# Nanobody variants against a bacterial nucleotidyltransferase domain-containing protein

Target sequence: MISDDIREELINGLREILSEKLDSIILYGSFARGDATSESDVDIALIINTSLNDDMRNAFLHWNALMDLKYEKVFSIVDIEREQIDKWGSVLPFYKNVKNEGIVLWKAA

Starting nanobody: QLQLVESGGGLVQAGGSLRLSCTASGSSNMMGWFRQGPGKEREFVAVILVLSGTTYYVDSVKGRFTISRDNAKNTLYLQMNSLKSEDTAVYYCAAFRATLDDDYFYWGKGTRVTVSS

A model of the two together, with the target as the first chain:
């Protein structure tokens, strides 16, 4: 389990930067399974409603680097278009894993 | 088009203080300061997330610089204390604005800060 402080900052930062393009934030990987160590990456999947242009991706990547430095951890954050996970979520192994083991940290209404 | 206008730069002796201002013509999601010293690449100084007020700083300025924002005036500030000669640079205001259709970074023209020994 990641700390409540890290969870809140992660959710708030992603929502501020991605704004209306963000559908949901999903924790997966070792932290979701409960077998994370102090050396484990924090694996995050973002479900997005539309693709990110270069400026938004750069804003997001810059903030991601600041989070990594602040917490001395790797926040491994990948974005998945909602249409793609809806279409391939039962077929492609990565999408299946996100859907099956993922913990929803935040979801748009 | 978001316009960013910096002010407050000038000449200051080492150990002194300056406050930079940047007035934005509209709203944004994230605002910050970057700087470019003589013969150097532009580097990150500080950023603030507009809604939460969360701030981030480059290590070399932590404890000396404070980024803040007046939401009503769309004005970003950088309070610079205990200035050092290495802080000499052109300081640029930057903003990121996300919309439904387009997402853009905007940059000001910069304000020069010179720290004399």
């Amino acid at each position: 389990m990641i700390s409540d402080d890290i969870r809140e900052e992660l959710i708030n930062g992603l929502r501020e930067i991605l704004s209306e393009k963000l559908d949901s934030i999903i924790l997966y990987g070792s932290f979701a399974r409960g077998d994370a160590t102090s050396e484990s990456d924090v694996d995050i999947a973002l479900i997005i409603n539309t693709s990110l242009n270069d400026d938004m991706r750069n804003a997001f990547l810059h903030w991601n680097a600041l989070m990594d430095l602040k917490y001395e951890k790797v926040f491994s954050i990948v974005d998945i278009e909602r249409e793609q996970i809806d279409k391939w979520g039962s077929v492609l192994p990565f999408y299946k894993n996100v859907k099956n083991e993922g913990i929803v940290l935040w979801k748009a209404a | 088009q978001l316009q960013l206008v910096e002010s407050g730069g000038g000449l200051v002796q080492a150990g002194g203080s300056l406050r930079l201002s940047c007035t934005a013509s509209g709203s944004s999601n994230m605002m910050g300061w970057f700087r470019q010293g003589p013969g150097k690449e532009r580097e990150f100084v500080a950023v603030i997330l507009v809604l939460s007020g969360t701030t981030y700083y480059v290590d070399s300025v932590k404890g000396r610089f404070t980024i803040s924002r007046d939401n009503a005036k769309n004005t970003l500030y950088l309070q610079m204390n205990s200035l050092k000669s290495e802080d000499t640079a052109v300081y640029y205001c930057a903003a990121f604005r996300a919309t439904l259709d387009d997402d853009y970074f905007y940059w000001g023209k910069g304000t020069r800060v010179t720290v004399s020994s």

The site was mostly helical, spanning target residues Glu9 to Lys21 and Asn53 to Lys70. The nanobody met it with its three binding loops, CDR1 to CDR3, and the framework residue Phe44. Numbering runs sequentially along each chain, not by an antibody scheme. All structures and binding effects here were computed, not measured.

## 1. L100S

L100S, in CDR3, left predicted affinity about the same. Leucine had rested against target Glu20, which serine only grazed. A greasy side chain beside a carboxylate probably contributed little. The starting design was retained.

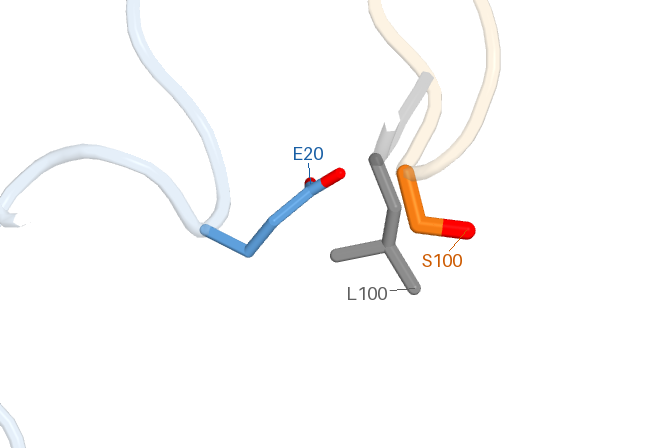
L100S beside target Glu20, with the old side chain gray, the new one orange and the target blue. The close-ups each come from a single predicted structure, whose polar contacts are dashed; the text goes by what most predictions agree on, which may be fewer bonds.

## 2. D103S and F105A

With D103S and F105A, both in CDR3, the nanobody was expected to be a weaker binder. Asp103 had formed a salt bridge with target Lys21, while Phe105 had lain against target Asp55, Asn58 and Ala59. The variant could not be placed reliably, and neither change could be blamed individually. Both were dropped.

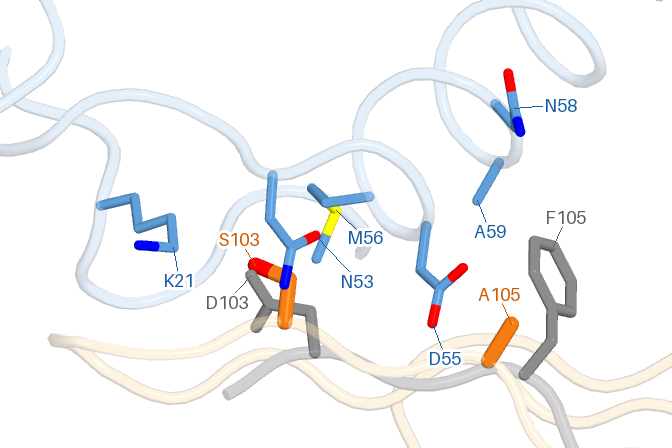
D103S and F105A with target Lys21, Asn53, Asp55, Met56, Asn58 and Ala59.

## 3. D103H

Predicted affinity was far lower with D103H. Besides its salt bridge, Asp103 had touched target Asn53 and Met56, with a backbone hydrogen bond to the former. Histidine removed the negative charge and added a ring. Either might have mattered, but no dependable pose emerged.

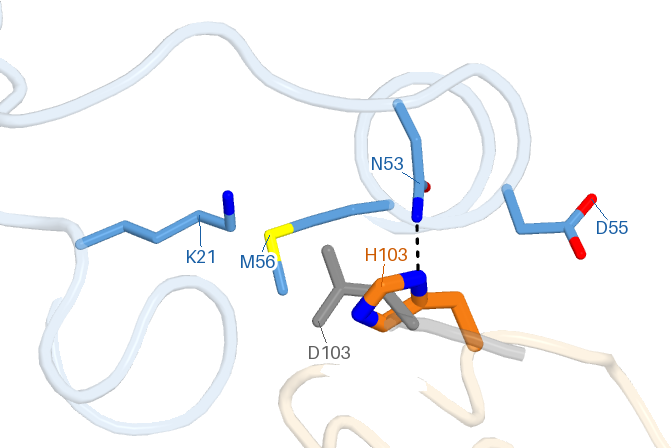
D103H near target Lys21, Asn53, Asp55 and Met56.

## 4. V47W and Y104R

Pairing V47W, at the base of CDR2, with Y104R in CDR3 was predicted to be harmless but no help. Valine had scarcely reached target Leu66, whereas tryptophan leaned on it and on target His62. Binder residue 104 only brushed target Asp55 in either form. The added contact brought no net benefit, and the pair was set aside.

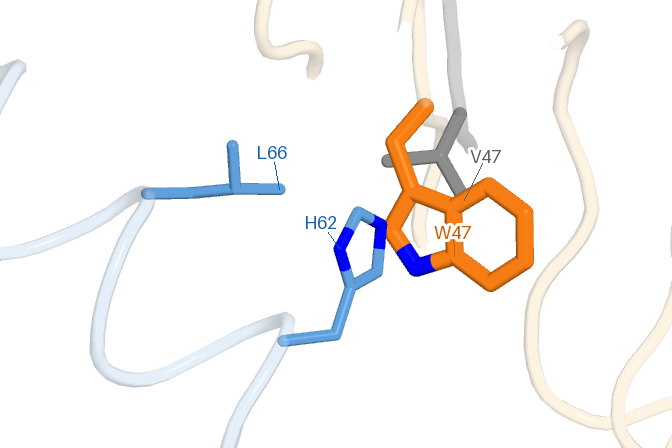
V47W beside target His62 and Leu66.

## 5. V50I

The CDR2 change V50I made binding about equally likely, by the model, and was not kept. Both residues hydrogen-bonded to target Glu16 through the backbone, which probably explains why a longer side chain made little difference.

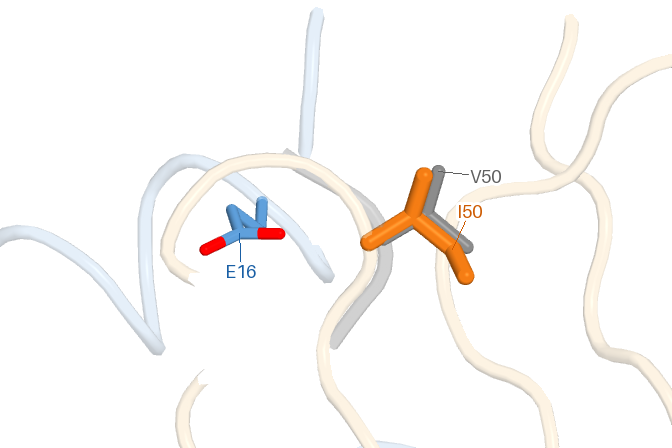
V50I next to target Glu16.

## 6. Y56F and F105R

Together, Y56F in CDR2 and F105R were predicted to be very harmful. Tyr56 had hydrogen-bonded to target Glu9 and Trp63, using a hydroxyl that phenylalanine lacks. Arginine put a flexible, charged chain where a ring had covered target Ala59. The complex was uncertain, and the two effects could not be separated.

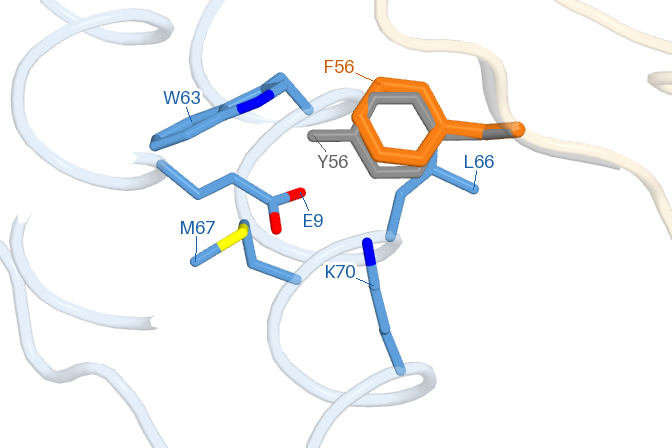
Y56F, laid onto the earlier design's pose, with target Glu9, Trp63, Leu66, Met67 and Lys70.

## 7. F105I

F105I alone was expected to give a much weaker binder. The variant had no convincing placement on the target. Isoleucine is still hydrophobic, so the flat shape of phenylalanine may have been what suited the helix surface at target Asp55, Asn58 and Ala59.

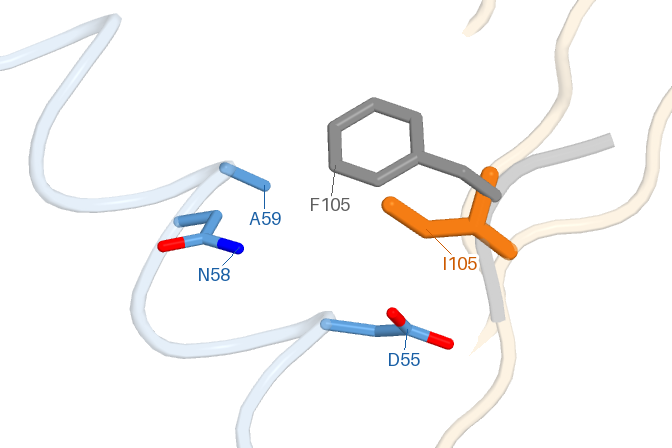
F105I with target Asp55, Asn58 and Ala59.

## 8. F96W

Predicted affinity fell sharply with F96W in CDR3. Phe96 had sat among target Ile17, Asp55, Met56 and Ala59, a largely nonpolar patch between helices. Tryptophan may have been too large for it, although the structure was too uncertain to establish a clash.

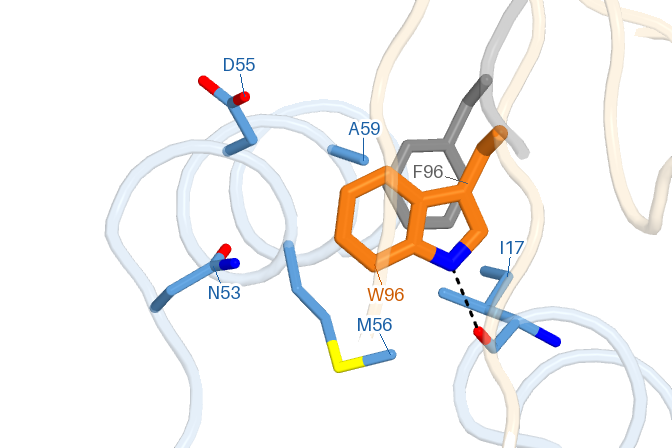
F96W among target Ile17, Asn53, Asp55, Met56 and Ala59.

## 9. D103F

D103F made the nanobody far less likely to bind, by the model. Phenylalanine could not replace the salt bridge to target Lys21, and its own contacts were unresolved. As with histidine, a bulky ring seemed a poor substitute for the small acid.

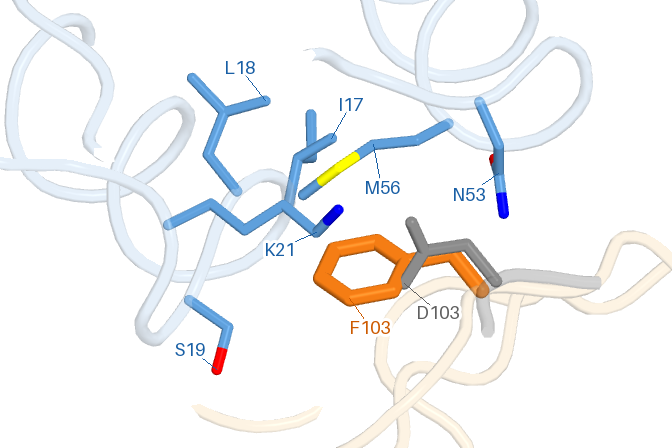
D103F with target Ile17, Leu18, Ser19, Lys21, Asn53 and Met56.

## 10. V47F

V47F was predicted to be strongly harmful, leaving the starting nanobody as the best design so far. Valine had only a glancing contact with target Leu66 to lose, yet the variant found no reliable pose. The contacts did not explain this, nor did size alone, since tryptophan had been tolerated in variant 4.

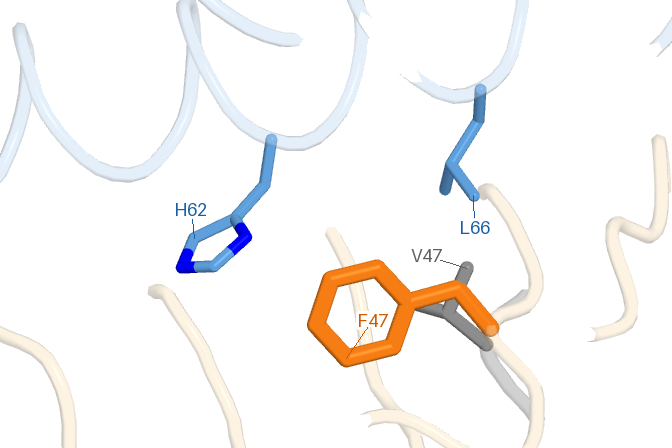
V47F near target His62 and Leu66.

## 11. F96Y and L100S

Predicted affinity was higher with F96Y and L100S, and both were carried forward. Tyr96 stayed against target Ile17 and Ala59 and added a hydrogen bond to the Ile17 backbone, while Ser100 made no lasting contact. Because L100S alone had been neutral, tyrosine was the likelier cause, offering a similar ring with a polar tip.

Nearby contacts also shifted. Binder Tyr104 gained a hydrogen bond to target Asn53, and binder Asp103 lost its salt bridge to target Lys21.

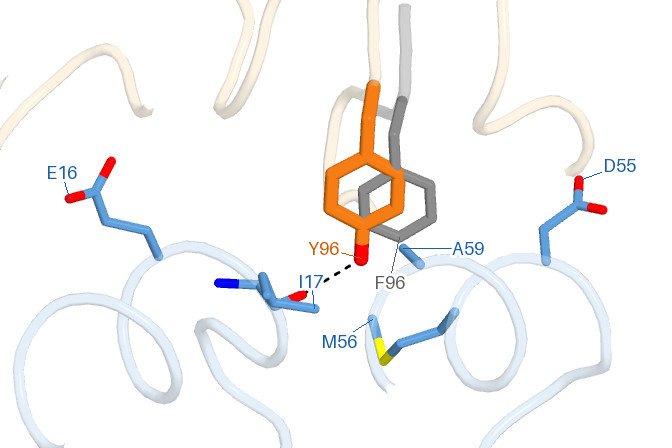
F96Y with target Glu16, Ile17, Asp55, Met56 and Ala59.

## 12. Y56V

Adding Y56V was expected to give a far weaker binder than the best design so far. Tyr56 had hydrogen-bonded to target Glu9 and Trp63 and nestled against Trp63, Leu66, Met67 and Lys70. Valine has no hydroxyl and probably could not fill that space. No trustworthy complex was obtained.

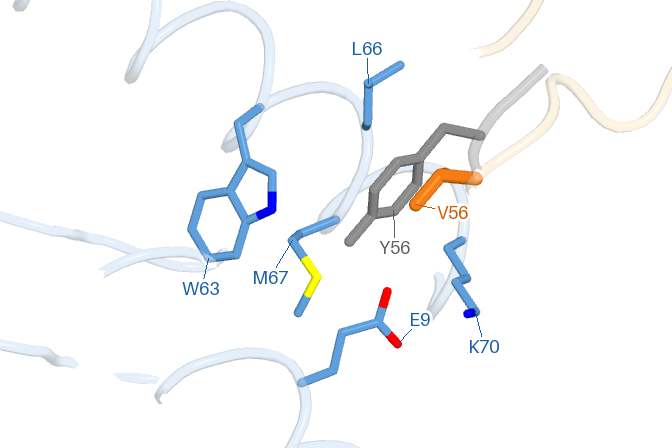
Y56V among target Glu9, Trp63, Leu66, Met67 and Lys70.

## 13. T54N

T54N, in CDR2, was predicted to be helpful and joined the best design so far. Threonine and asparagine both lay against target Glu9. An amide may suit this polar spot, but no new hydrogen bond appeared, and the contacts left the gain unexplained.

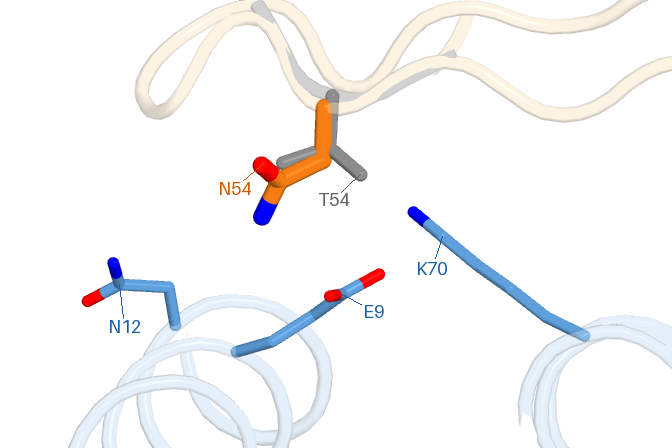
T54N near target Glu9, Asn12 and Lys70.

## 14. Y104R

On its own, Y104R lowered predicted affinity and was dropped. Tyr104 had by now settled against target Asn53, Asp55 and Met56, hydrogen-bonding to the first. Arginine kept only the Asp55 contact, without a salt bridge. The same change may have been tolerated in variant 4 because tyrosine then had little contact to lose, though V47W clouded that comparison.

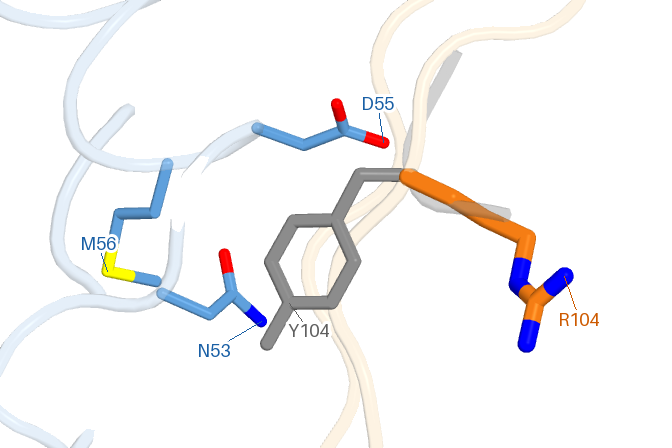
Y104R beside target Asn53, Asp55 and Met56.

## 15. V47Y and F105I

By the model, a variant carrying V47Y and F105I was much less likely to bind. Tyr47 reached target His62 and Leu66 and hydrogen-bonded to the histidine. However, Ile105 lost phenylalanine's contact with target Ala59, and binder Tyr56 lost packing against target Glu9 and Met67. F105I was a plausible cause given variant 7, but V47Y was never tried alone. Neither was kept.

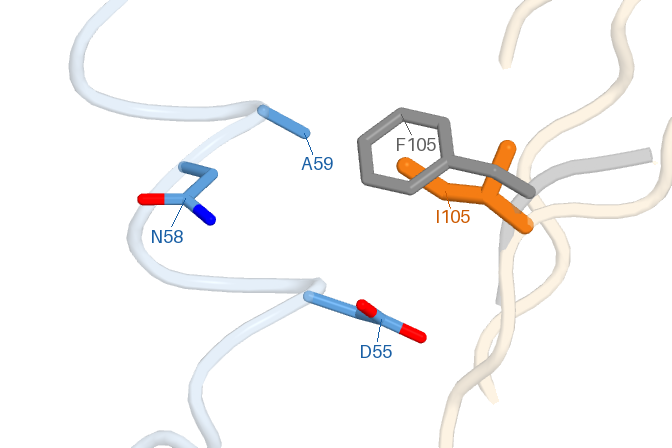
F105I alongside target Asp55, Asn58 and Ala59.

## 16. D103S

D103S raised predicted affinity and was kept. Asp103 no longer held any stable target contact, and serine only skimmed target Asp55. Removing an unpaired negative charge near that acid may have helped. The contacts themselves did not explain the gain, since binder Tyr104 also lost its hold on target Asn53 and Met56. In variant 2, the same change had removed a salt bridge and come with F105A.

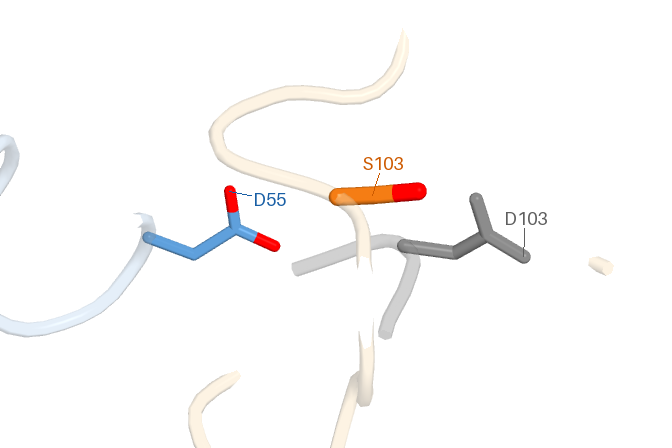
D103S next to target Asp55.

## The resulting design

The best design overall carried T54N, F96Y, L100S and D103S. It was expected to be a much stronger binder than the start, and its interface was modelled with confidence.

Final sequence: QLQLVESGGGLVQAGGSLRLSCTASGSSNMMGWFRQGPGKEREFVAVILVLSGNTYYVDSVKGRFTISRDNAKNTLYLQMNSLKSEDTAVYYCAAYRATSDDSYFYWGKGTRVTVSS

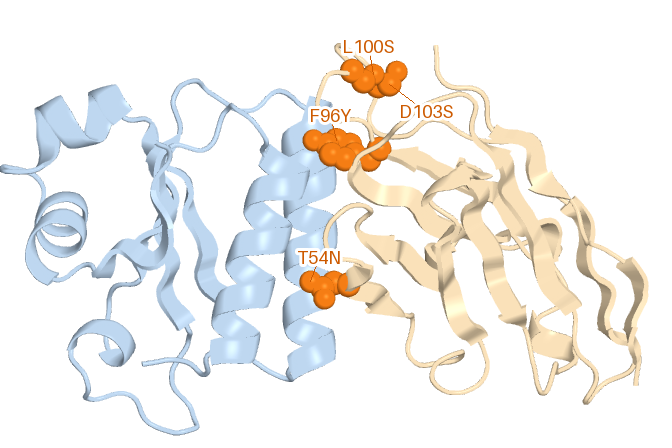
The whole final complex, with the target pale blue, the binder pale orange and the side chains changed from the start as orange spheres.

## What this target wants from a binder

The predictions favored two binder tyrosines, each combining ring packing with hydrogen bonding. Tyr56 covered target Trp63, Leu66, Met67 and Lys70 and bonded to Glu9 and Trp63. Tyr96 fitted against target Ile17, Met56 and Ala59 and bonded to the Ile17 backbone.

Target Glu16 was held by the backbone of binder residues 50 to 52, along with the polar Asn29 and Ser52. Binder Met30, Phe44 and Leu49 supplied nonpolar packing. The predictions also preferred asparagine at binder position 54 and, once the salt bridge was gone, a small neutral serine at 103. Position 50 tolerated isoleucine, and position 100 serine.

On the binder, the predictions argued against valine at 56, tryptophan at 96, histidine or phenylalanine at 103, phenylalanine at 47, and arginine at 104 while tyrosine there engaged the target. Every variant replacing Phe105 also fared worse, although that residue was not among the final contacts. CDR3 contacts shifted as neighboring residues changed, so its predicted preferences are best read in the context of the design at hand.